Researcher: The target is a helix-turn-helix transcriptional regulator from an unclassified Chamaesiphon, possibly just one domain of it.

Target sequence: MNELIRRRGFRLSAVASAIDVDRQTISRWTDNAPIGKLIKLSRFTGIPILEVISCFDTEDESASTTAEIQSRGNS

Starting nanobody, numbered sequentially along the chain: EVQLQASGGGLVQAGGSLRLSCAASGRFFFIIRAAWFRQAPGKEREFVTAIRIVTGRPSYTDSVKGRFTISRDNAKNTVYLEMNSLKPEDTAVYYCATIVLKVNTSDFSLRKSDYWGQGTQVTVSS

Structure prediction before any mutation:
């Protein structure tokens, strides 16, 4: 989430303020998040909601099987 | 609850082709990543391929690059694996797995969850 926001030219603090959350709250959206805050983030930044929710698609080696899911090659 | 149904396995001669399907059913979910894994007898389950559902971007293990193609049909909540130029080494039970975002209707939150389908047998004879 944080990298998507920065990559689109927004400051994390500005987004956090606009959607009425602490900056650290956005950083914790790895496994769940309130839908209303995600919609506000999408509207404020102009990032499509589907792209916002795709941020939950992360590599987690501690939760991975012995196989590798290689999403990083096509960012 | 999300349920995954893998199908399309069978017996084929070396050099042949098969198409596997993984259909997801349920309510209040969005698939964000899908993957195929396989397990040959006496071996550990191994990664074959994955697709990021929103972008359509695939990834493949080296041994299947150029022979296998993963794709999606978002309208049907279905993921496909087209397998070409099959080799006896491709013989395995193939499993589909998904990472989904489920909507919790009691608090209006999205939760990341993963689901696995039952396997489908692929047998490649020489």
């Amino acid at each position: 989430m944080n990298e998507l926001i920065r990559r689109r030219g927004f400051r994390l603090s500005a987004v956090a303020s606009a959607i009425d959350v602490d900056r650290q709250t956005i950083s914790r959206w790895t496994d769940n998040a309130p839908i209303g805050k995600l919609i506000k983030l999408s509207r404020f930044t102009g990032i499509p909601i589907l792209e916002v929710i795709s941020c939950f698609d992360t590599e987690d080696e501690s939760a991975s099987t012995t196989a590798e899911i290689q999403s990083r090659g096509n960012s | 609850e999300v349920q995954l149904q893998a199908s399309g396995g069978g017996l084929v001669q070396a050099g042949g082709s098969l198409r596997l399907s993984c259909a997801a059913s349920g309510r209040f979910f969005f698939i964000i990543r899908a993957a195929w894994f396989r397990q040959a007898p006496g071996k550990e389950r191994e990664f074959v391929t994955a697709i990021r559902i929103v972008t359509g971007r695939p990834s493949y293990t080296d041994s299947v690059k150029g022979r296998f193609t993963i794709s999606r049909d978002n309208a049907k909540n279905t993921v496909y694996l087209e397998m070409n130029s099959l080799k006896p080494e491709d013989t395995a039970v193939y499993y589909c797995a998904t990472i989904v975002l489920k909507v919790n209707t009691s608090d209006f939150s999205l939760r990341k969850s993963d689901y696995w389908g039952q396997g489908t047998q692929v047998t490649v004879s020489s």

Modeller: All structures and effects on binding here are computed, not measured, and reflect how a structure prediction rates the interface.

Researcher: What does V54Y+F108G do to the starting nanobody?

Modeller: Predicted binding is reduced. In the template, our best design so far, Val54 in CDR2 packs on target Ser54, and Phe108 in CDR3 makes a backbone hydrogen bond with target Ile35. The variant cannot be placed reliably. Glycine might loosen that backbone pairing, but the two mutations can't be separated here.

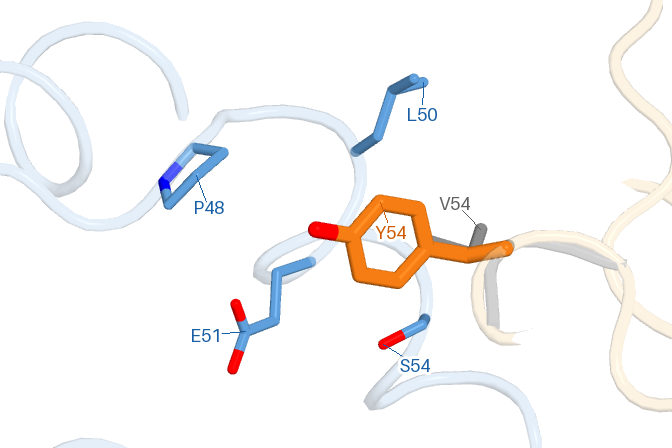
V54Y laid onto the template's pose near target Leu50, Glu51 and Ser54, with the old side chain gray, the new one orange and target residues blue. Throughout, dashed lines are the polar contacts of just the one model drawn; the text follows the consensus of the predictions, so the two can differ.

Researcher: What about S109N+L110S, both in CDR3?

Modeller: The predicted effect is negative, with no dependable pose. Ser109 only grazes the target, but Leu110 bonds to the backbone of target Ala33 and packs against Ile35 and Leu38. A small polar serine would plausibly leave that hydrophobic patch uncovered.

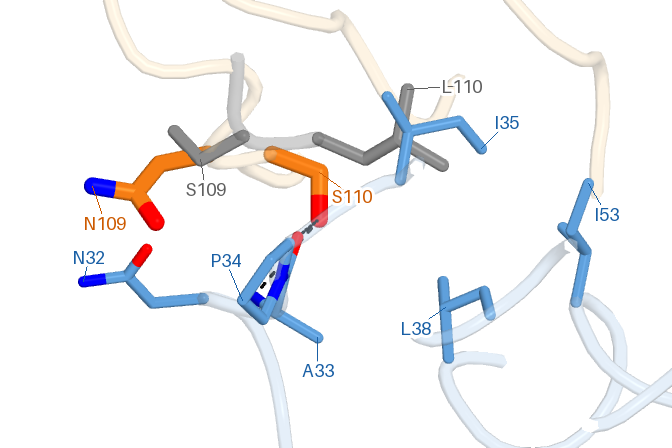
S109N+L110S beside target Ala33, Pro34, Ile35 and Leu38.

Researcher: And P58Y+L110Y?

Modeller: It ranks worse, and its placement is uncertain. Pro58 in CDR2 has no steady contact to lose, though replacing it may alter the loop. Tyrosine at 110 may be too bulky or polar for leucine's place against target Ile35 and Leu38.

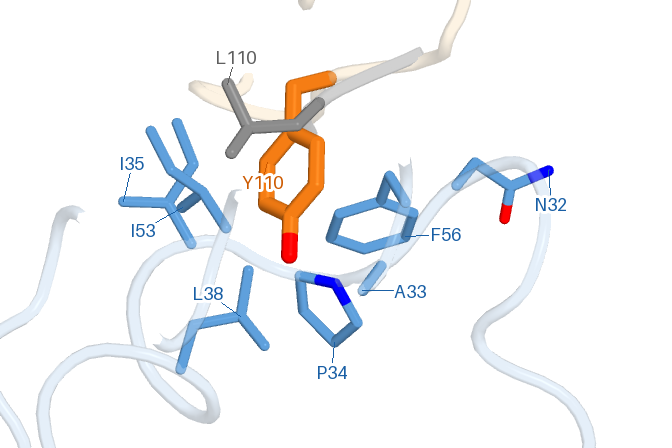
L110Y laid onto the template's pose near target Ile35, Leu38 and Phe56.

Researcher: How does R33M+S59N fare?

Modeller: Predicted binding is reduced. Arg33 in CDR1 forms a salt bridge with target Asp57, which methionine cannot make, while Ser59 in CDR2 has no stable contact. Without a trustworthy pose, I can't say that the missing bridge is the cause.

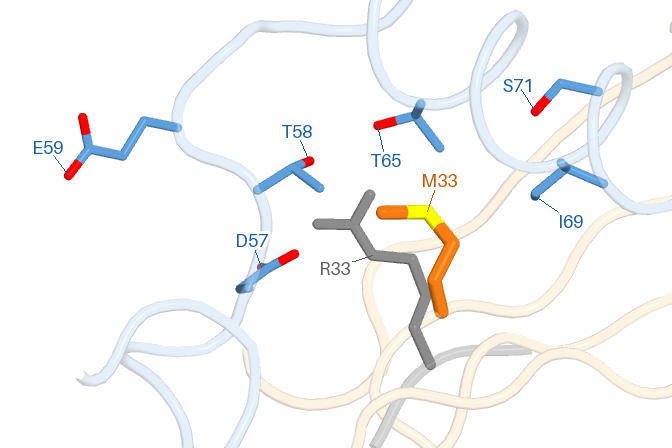
R33M near target Asp57, Glu59 and Thr65.

Researcher: What happens with I32L+F108L?

Modeller: Predicted binding is essentially unchanged, so the template stays. Leu32 in CDR1 packs on target Phe56 and Asp57 as isoleucine does. Leu108 keeps the backbone bond to target Ile35, suggesting that this contact needs no aromatic ring.

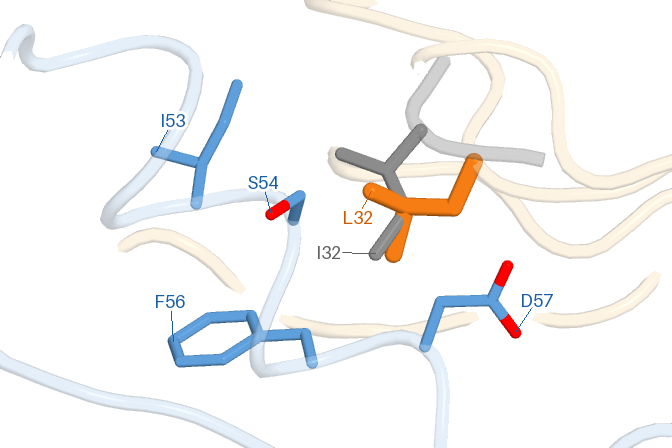
I32L beside target Ile53, Phe56 and Asp57.

Researcher: And R33G+V54A?

Modeller: This variant ranks worse and has no convincing pose. Glycine gives up the bridge to target Asp57 and offers no side chain in exchange, while alanine has less surface than valine to lay against target Ser54. Either loss could matter.

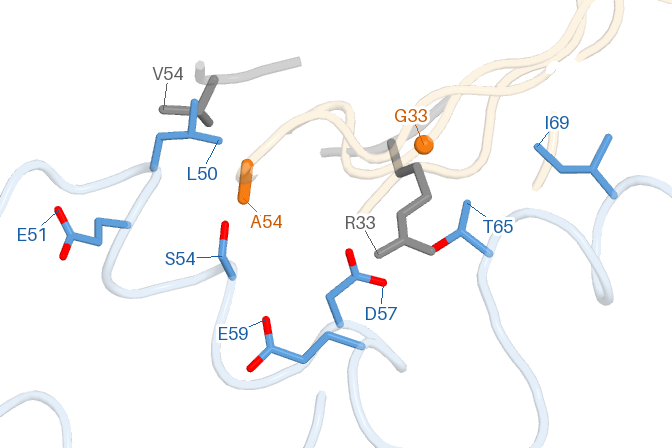
R33G+V54A near target Ser54 and Asp57.

Researcher: What does V54P+L110Y give?

Modeller: A negative predicted effect, again without a settled pose. Proline may distort CDR2 where valine meets target Ser54. Both variants carrying Tyr110 rank worse, which hints at a poor fit by target Ile35 and Leu38, though neither isolates it.

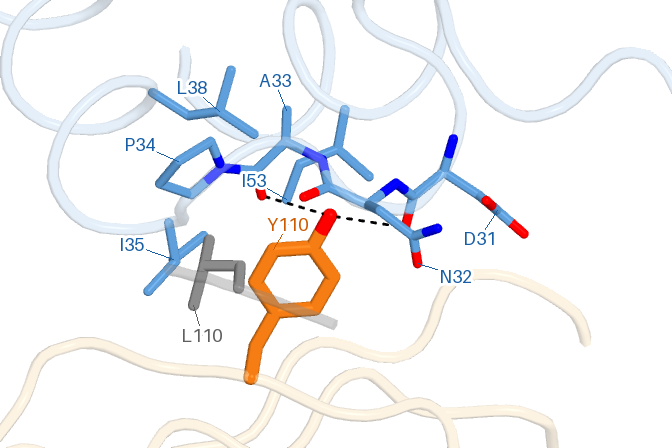
L110Y near target Ala33, Ile35 and Leu38.

Researcher: How about V54I+R57S in CDR2?

Modeller: It ranks about level and isn't carried forward. Ile54 packs on target Ser54 much as valine does, and neither arginine nor serine at binder position 57 holds a steady contact. The binder's Leu110 loses its packing on target Ile35, at no evident net cost.

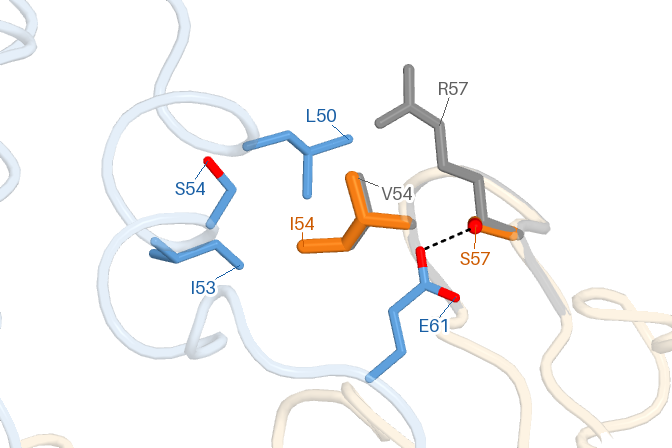
V54I+R57S, with the template laid onto the variant's pose, near target Leu50, Ser54 and Glu61.

Researcher: And R57Y+K112H?

Modeller: Predicted binding is reduced, and the pose is unresolved. Arg57 has no lasting contact, but Lys112 in CDR3 has several: a salt bridge and a backbone hydrogen bond with target Asp31, a hydrogen bond to the backbone of Phe56, and packing on both. Histidine is shorter and mostly neutral, so I suspect it cannot maintain that network.

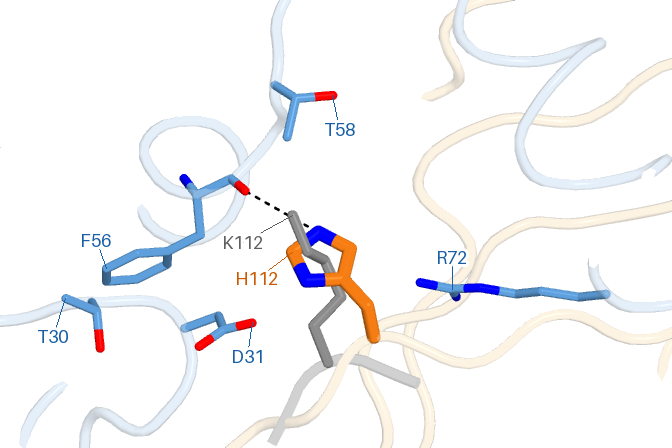
K112H near target Asp31, Phe56 and Arg72.

Researcher: What comes of A50I+I99T?

Modeller: It ranks worse, with no reliable placement. Neither Ala50 in CDR2 nor Ile99 in CDR3 touches the target steadily in this template, so the contacts don't explain the result.

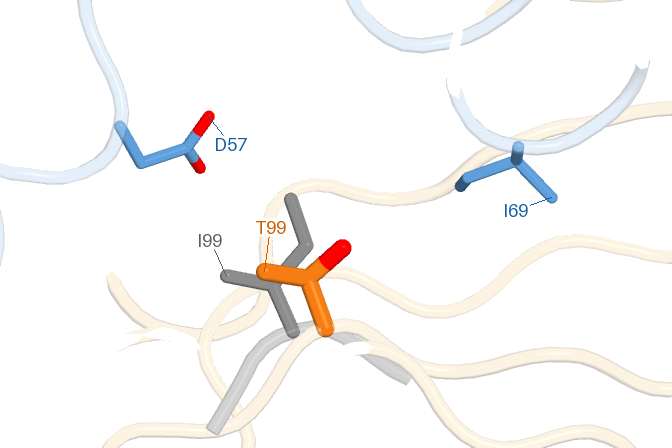
I99T near target Asp57 and Ile69.

Researcher: And R57S+P58T?

Modeller: The predicted effect is neutral, and the template stands. Neither CDR2 position has a persistent target contact before or after, which fits their tolerating these small polar residues.

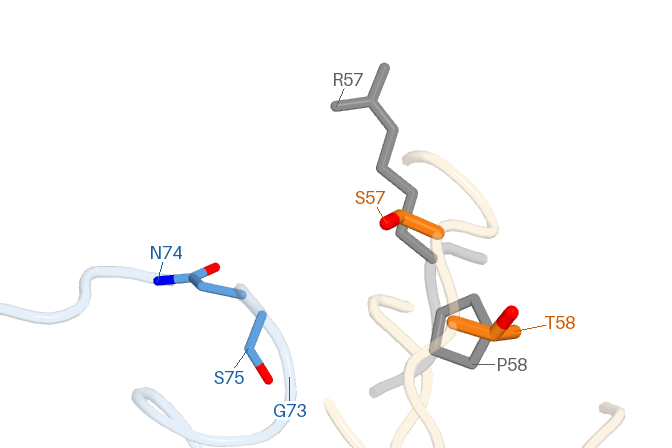
R57S+P58T with target Gly73, Asn74 and Ser75.

Researcher: What about F108L+L110M?

Modeller: Predicted binding is about the same, so neither is kept. Both backbone bonds, to target Ile35 and Ala33, survive. Met110 still packs on target Ile35 and trades Leu38 for Ile53 and Phe56. A flexible, nonpolar chain seems to suit this patch about as well as leucine.

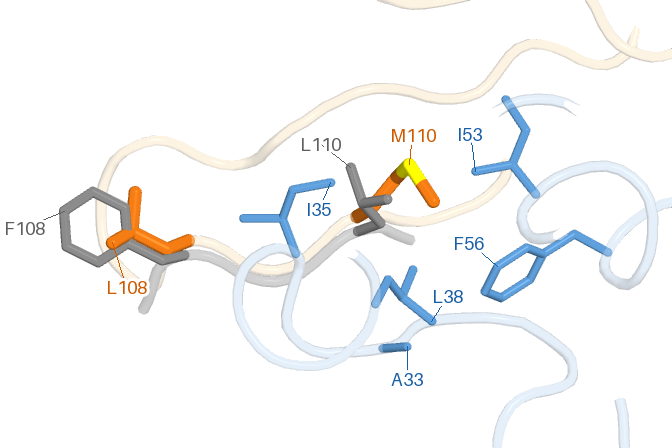
F108L+L110M against target Ile35, Leu38, Ile53 and Phe56.

Researcher: How does R33T+S109I do?

Modeller: Predicted binding is improved, and this becomes the template. Where Ser109 only brushes the target, Ile109 packs on Asn32, Ala33 and Pro34. Thr33 gives up the salt bridge and only lightly touches target Asp57 and Thr65, so that bridge is dispensable here. The binder's Leu110 shifts from target Ile35 to Ile53, and its Ile32 loses target Phe56. Isoleucine is hydrophobic and favors extended backbones, which may suit lying along the target's strand, but the credit belongs to the pair.

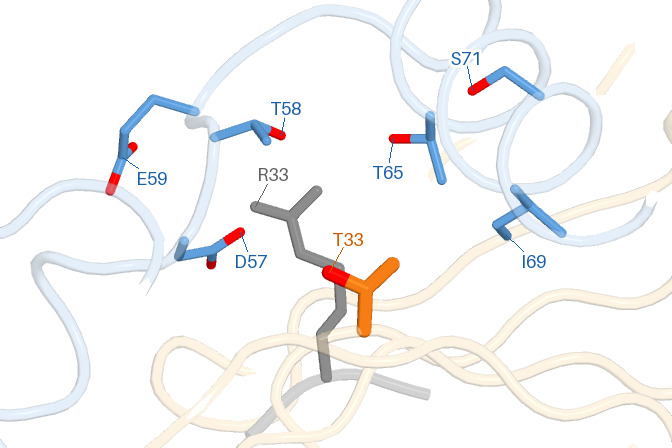
R33T near target Asp57, Thr65 and Ile69.

Researcher: What does I32L+D114N do on that template?

Modeller: The predicted effect is positive, and both mutations are carried forward. Asp114 in CDR3 hardly reaches target Ile69 and Arg72, whereas Asn114 packs on both and hydrogen bonds to the backbone of Glu68 and Ile69. Its amide can donate hydrogen bonds, as aspartate cannot, and removes a negative charge near target Glu68.

Leu32 adds target Phe56 to its contact with Asp57. The binder's framework Phe37 gains target Ile69 and its Arg52 bridges to target Asp60, while its Val103 and Leu110 lose some packing. I32L appeared earlier in a neutral pair, so I lean toward Asn114 as the cause, though the template differs.

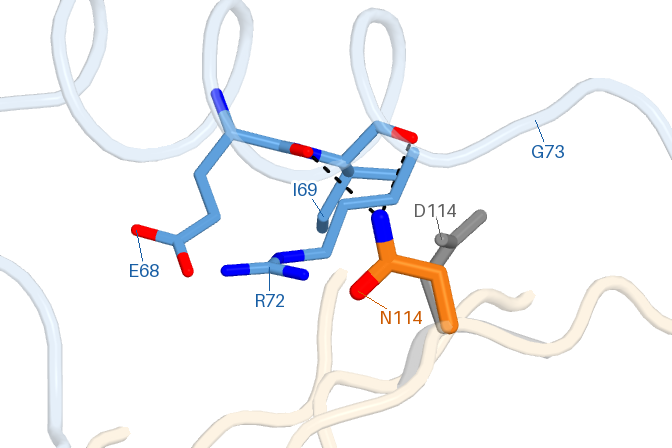
D114N beside target Glu68, Ile69 and Arg72.

Researcher: And I99K+R111T in CDR3?

Modeller: It ranks far worse. In this template Ile99 packs on target Glu68 and Ile69, and lysine replaces that with salt bridges to Asp57 and Glu68. Thr111 packs on target Asn32 just as arginine does. The binder's Arg52 also rearranges, losing its bridge to target Asp60. The new bridges may not repay the lost packing and the cost of pulling a charge out of water.

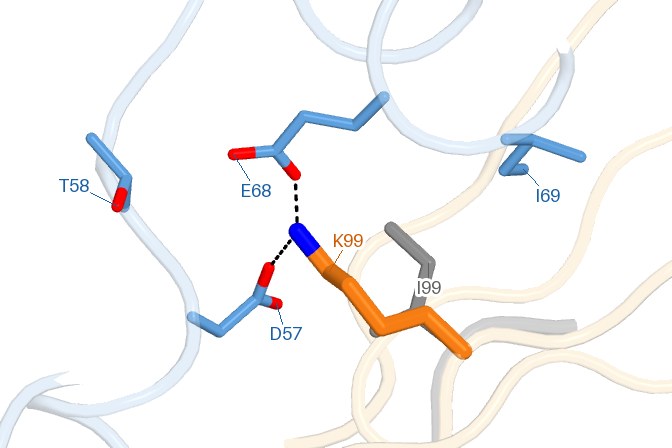
I99K among target Asp57, Glu68 and Ile69.

Researcher: What about V54Y+I99K?

Modeller: Predicted binding is greatly reduced. Tyr54 extends valine's contact with target Ser54 to Leu50 and Glu51. Lys99 again swaps packing for the same two salt bridges, and the binder's Arg52 loses hydrogen bonds to target Thr58 and Thr65. Two large drops sharing I99K point to the lysine, however attractive its acidic neighbors look.

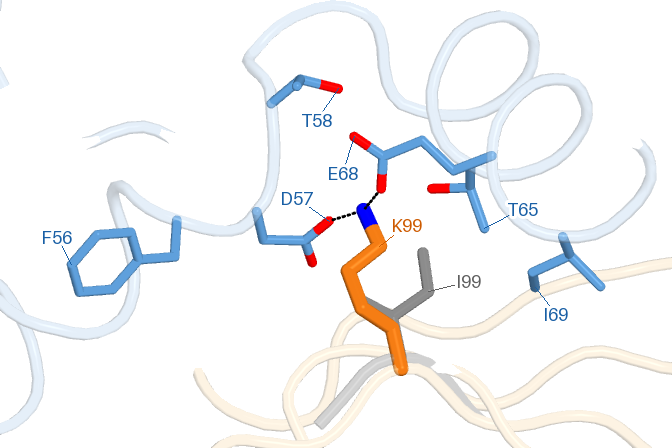
I99K near target Phe56, Asp57, Glu68 and Ile69.

Researcher: How does L101M+R111T compare?

Modeller: It ranks about the same and isn't adopted. Met101 in CDR3 keeps leucine's packing on target Ile53 and Phe56, and Thr111 stays on target Asn32. Elsewhere, small gains in packing come with a lost bridge from the binder's Arg57 to target Asp60. R111T looks tolerated, which further implicates Lys99 in their shared variant.

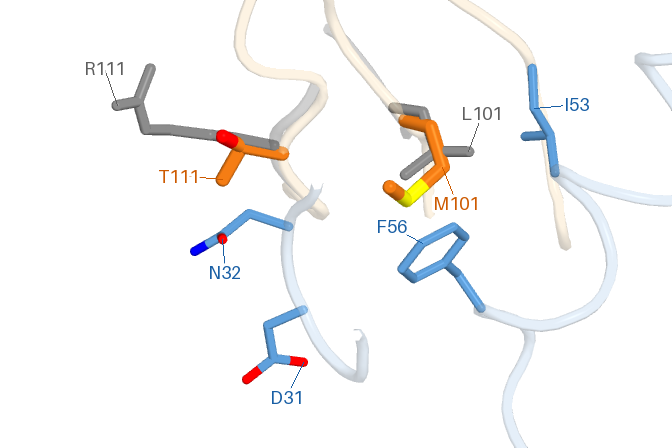
L101M+R111T near target Asn32, Ile53 and Phe56.

Researcher: And V54Y+L101M?

Modeller: Predicted binding is improved, making this the template. Tyr54 packs on target Leu50, Glu51 and Ser54 and hydrogen bonds to Glu51, while Met101 holds target Ile53 and Phe56. The binder's Leu32 gains target Ile53 and its Val103 regains target Ile35, though its Arg57 loses the bridge to Asp60.

Since L101M was neutral alongside R111T, tyrosine is the likelier contributor, covering more of the helix than valine can. Its two earlier variants may have been dragged down by Gly108 and Lys99, although it is never tested alone.

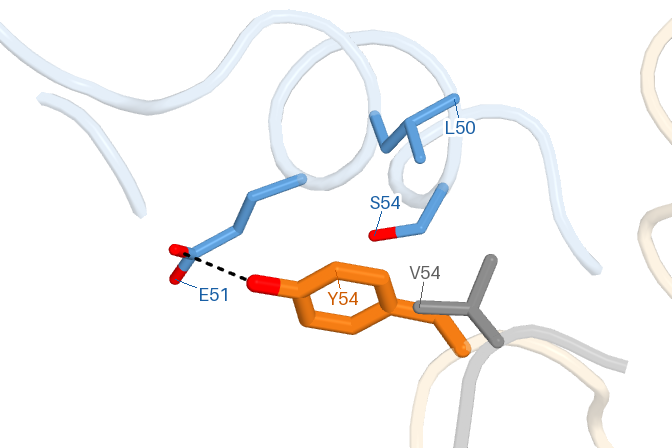
V54Y against target Leu50, Glu51 and Ser54.

Researcher: Which design is best overall?

Modeller: That one, carrying I32L+R33T+V54Y+L101M+S109I+D114N. It ranks far better than the start, and its predicted interface is moderately confident.

Final sequence: EVQLQASGGGLVQAGGSLRLSCAASGRFFFILTAAWFRQAPGKEREFVTAIRIYTGRPSYTDSVKGRFTISRDNAKNTVYLEMNSLKPEDTAVYYCATIVMKVNTSDFILRKSNYWGQGTQVTVSS

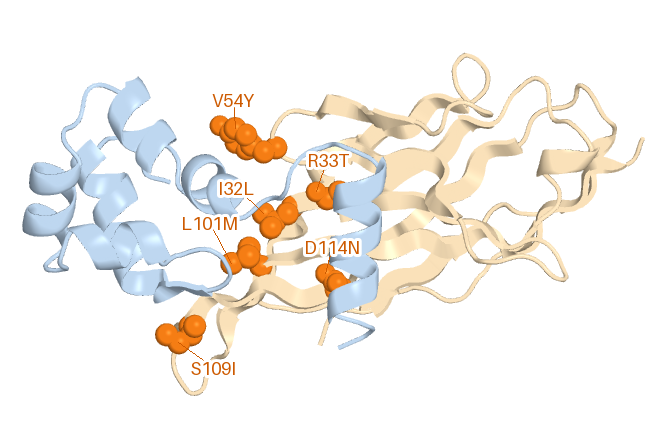
The final complex, with the target pale blue, the binder pale orange and side chains that differ from the start as orange spheres.

Researcher: What does this target want from a binder?

Modeller: The predictions favor a CDR3 that pairs backbone to backbone with target Asp31, Ala33 and Ile35, through binder positions 112, 110 and 108. Along that stretch they favor phenylalanine or leucine at 108, isoleucine at 109, leucine or methionine at 110, and lysine at 112 to bridge to target Asp31.

Target Ile53 and Phe56 suit nonpolar chains, such as leucine at binder 32 and leucine or methionine at 101. Target Ile69 is covered by the binder's Ile99 and framework Phe37 and Trp116, with Asn114 bonding to its backbone. In CDR2, Arg52 meets target Asp57 and Asp60, and Tyr54 reaches target Leu50 and Glu51. Threonine suffices at binder 33, where it hydrogen bonds to target Asp57 in the final model.

The clearest thing to avoid is lysine at 99, where packing appears to matter more than extra salt bridges. More tentatively, since each came with a second mutation, the predictions disfavor serine or tyrosine at 110, glycine at 108, histidine at 112, methionine or glycine at 33, and alanine or proline at 54.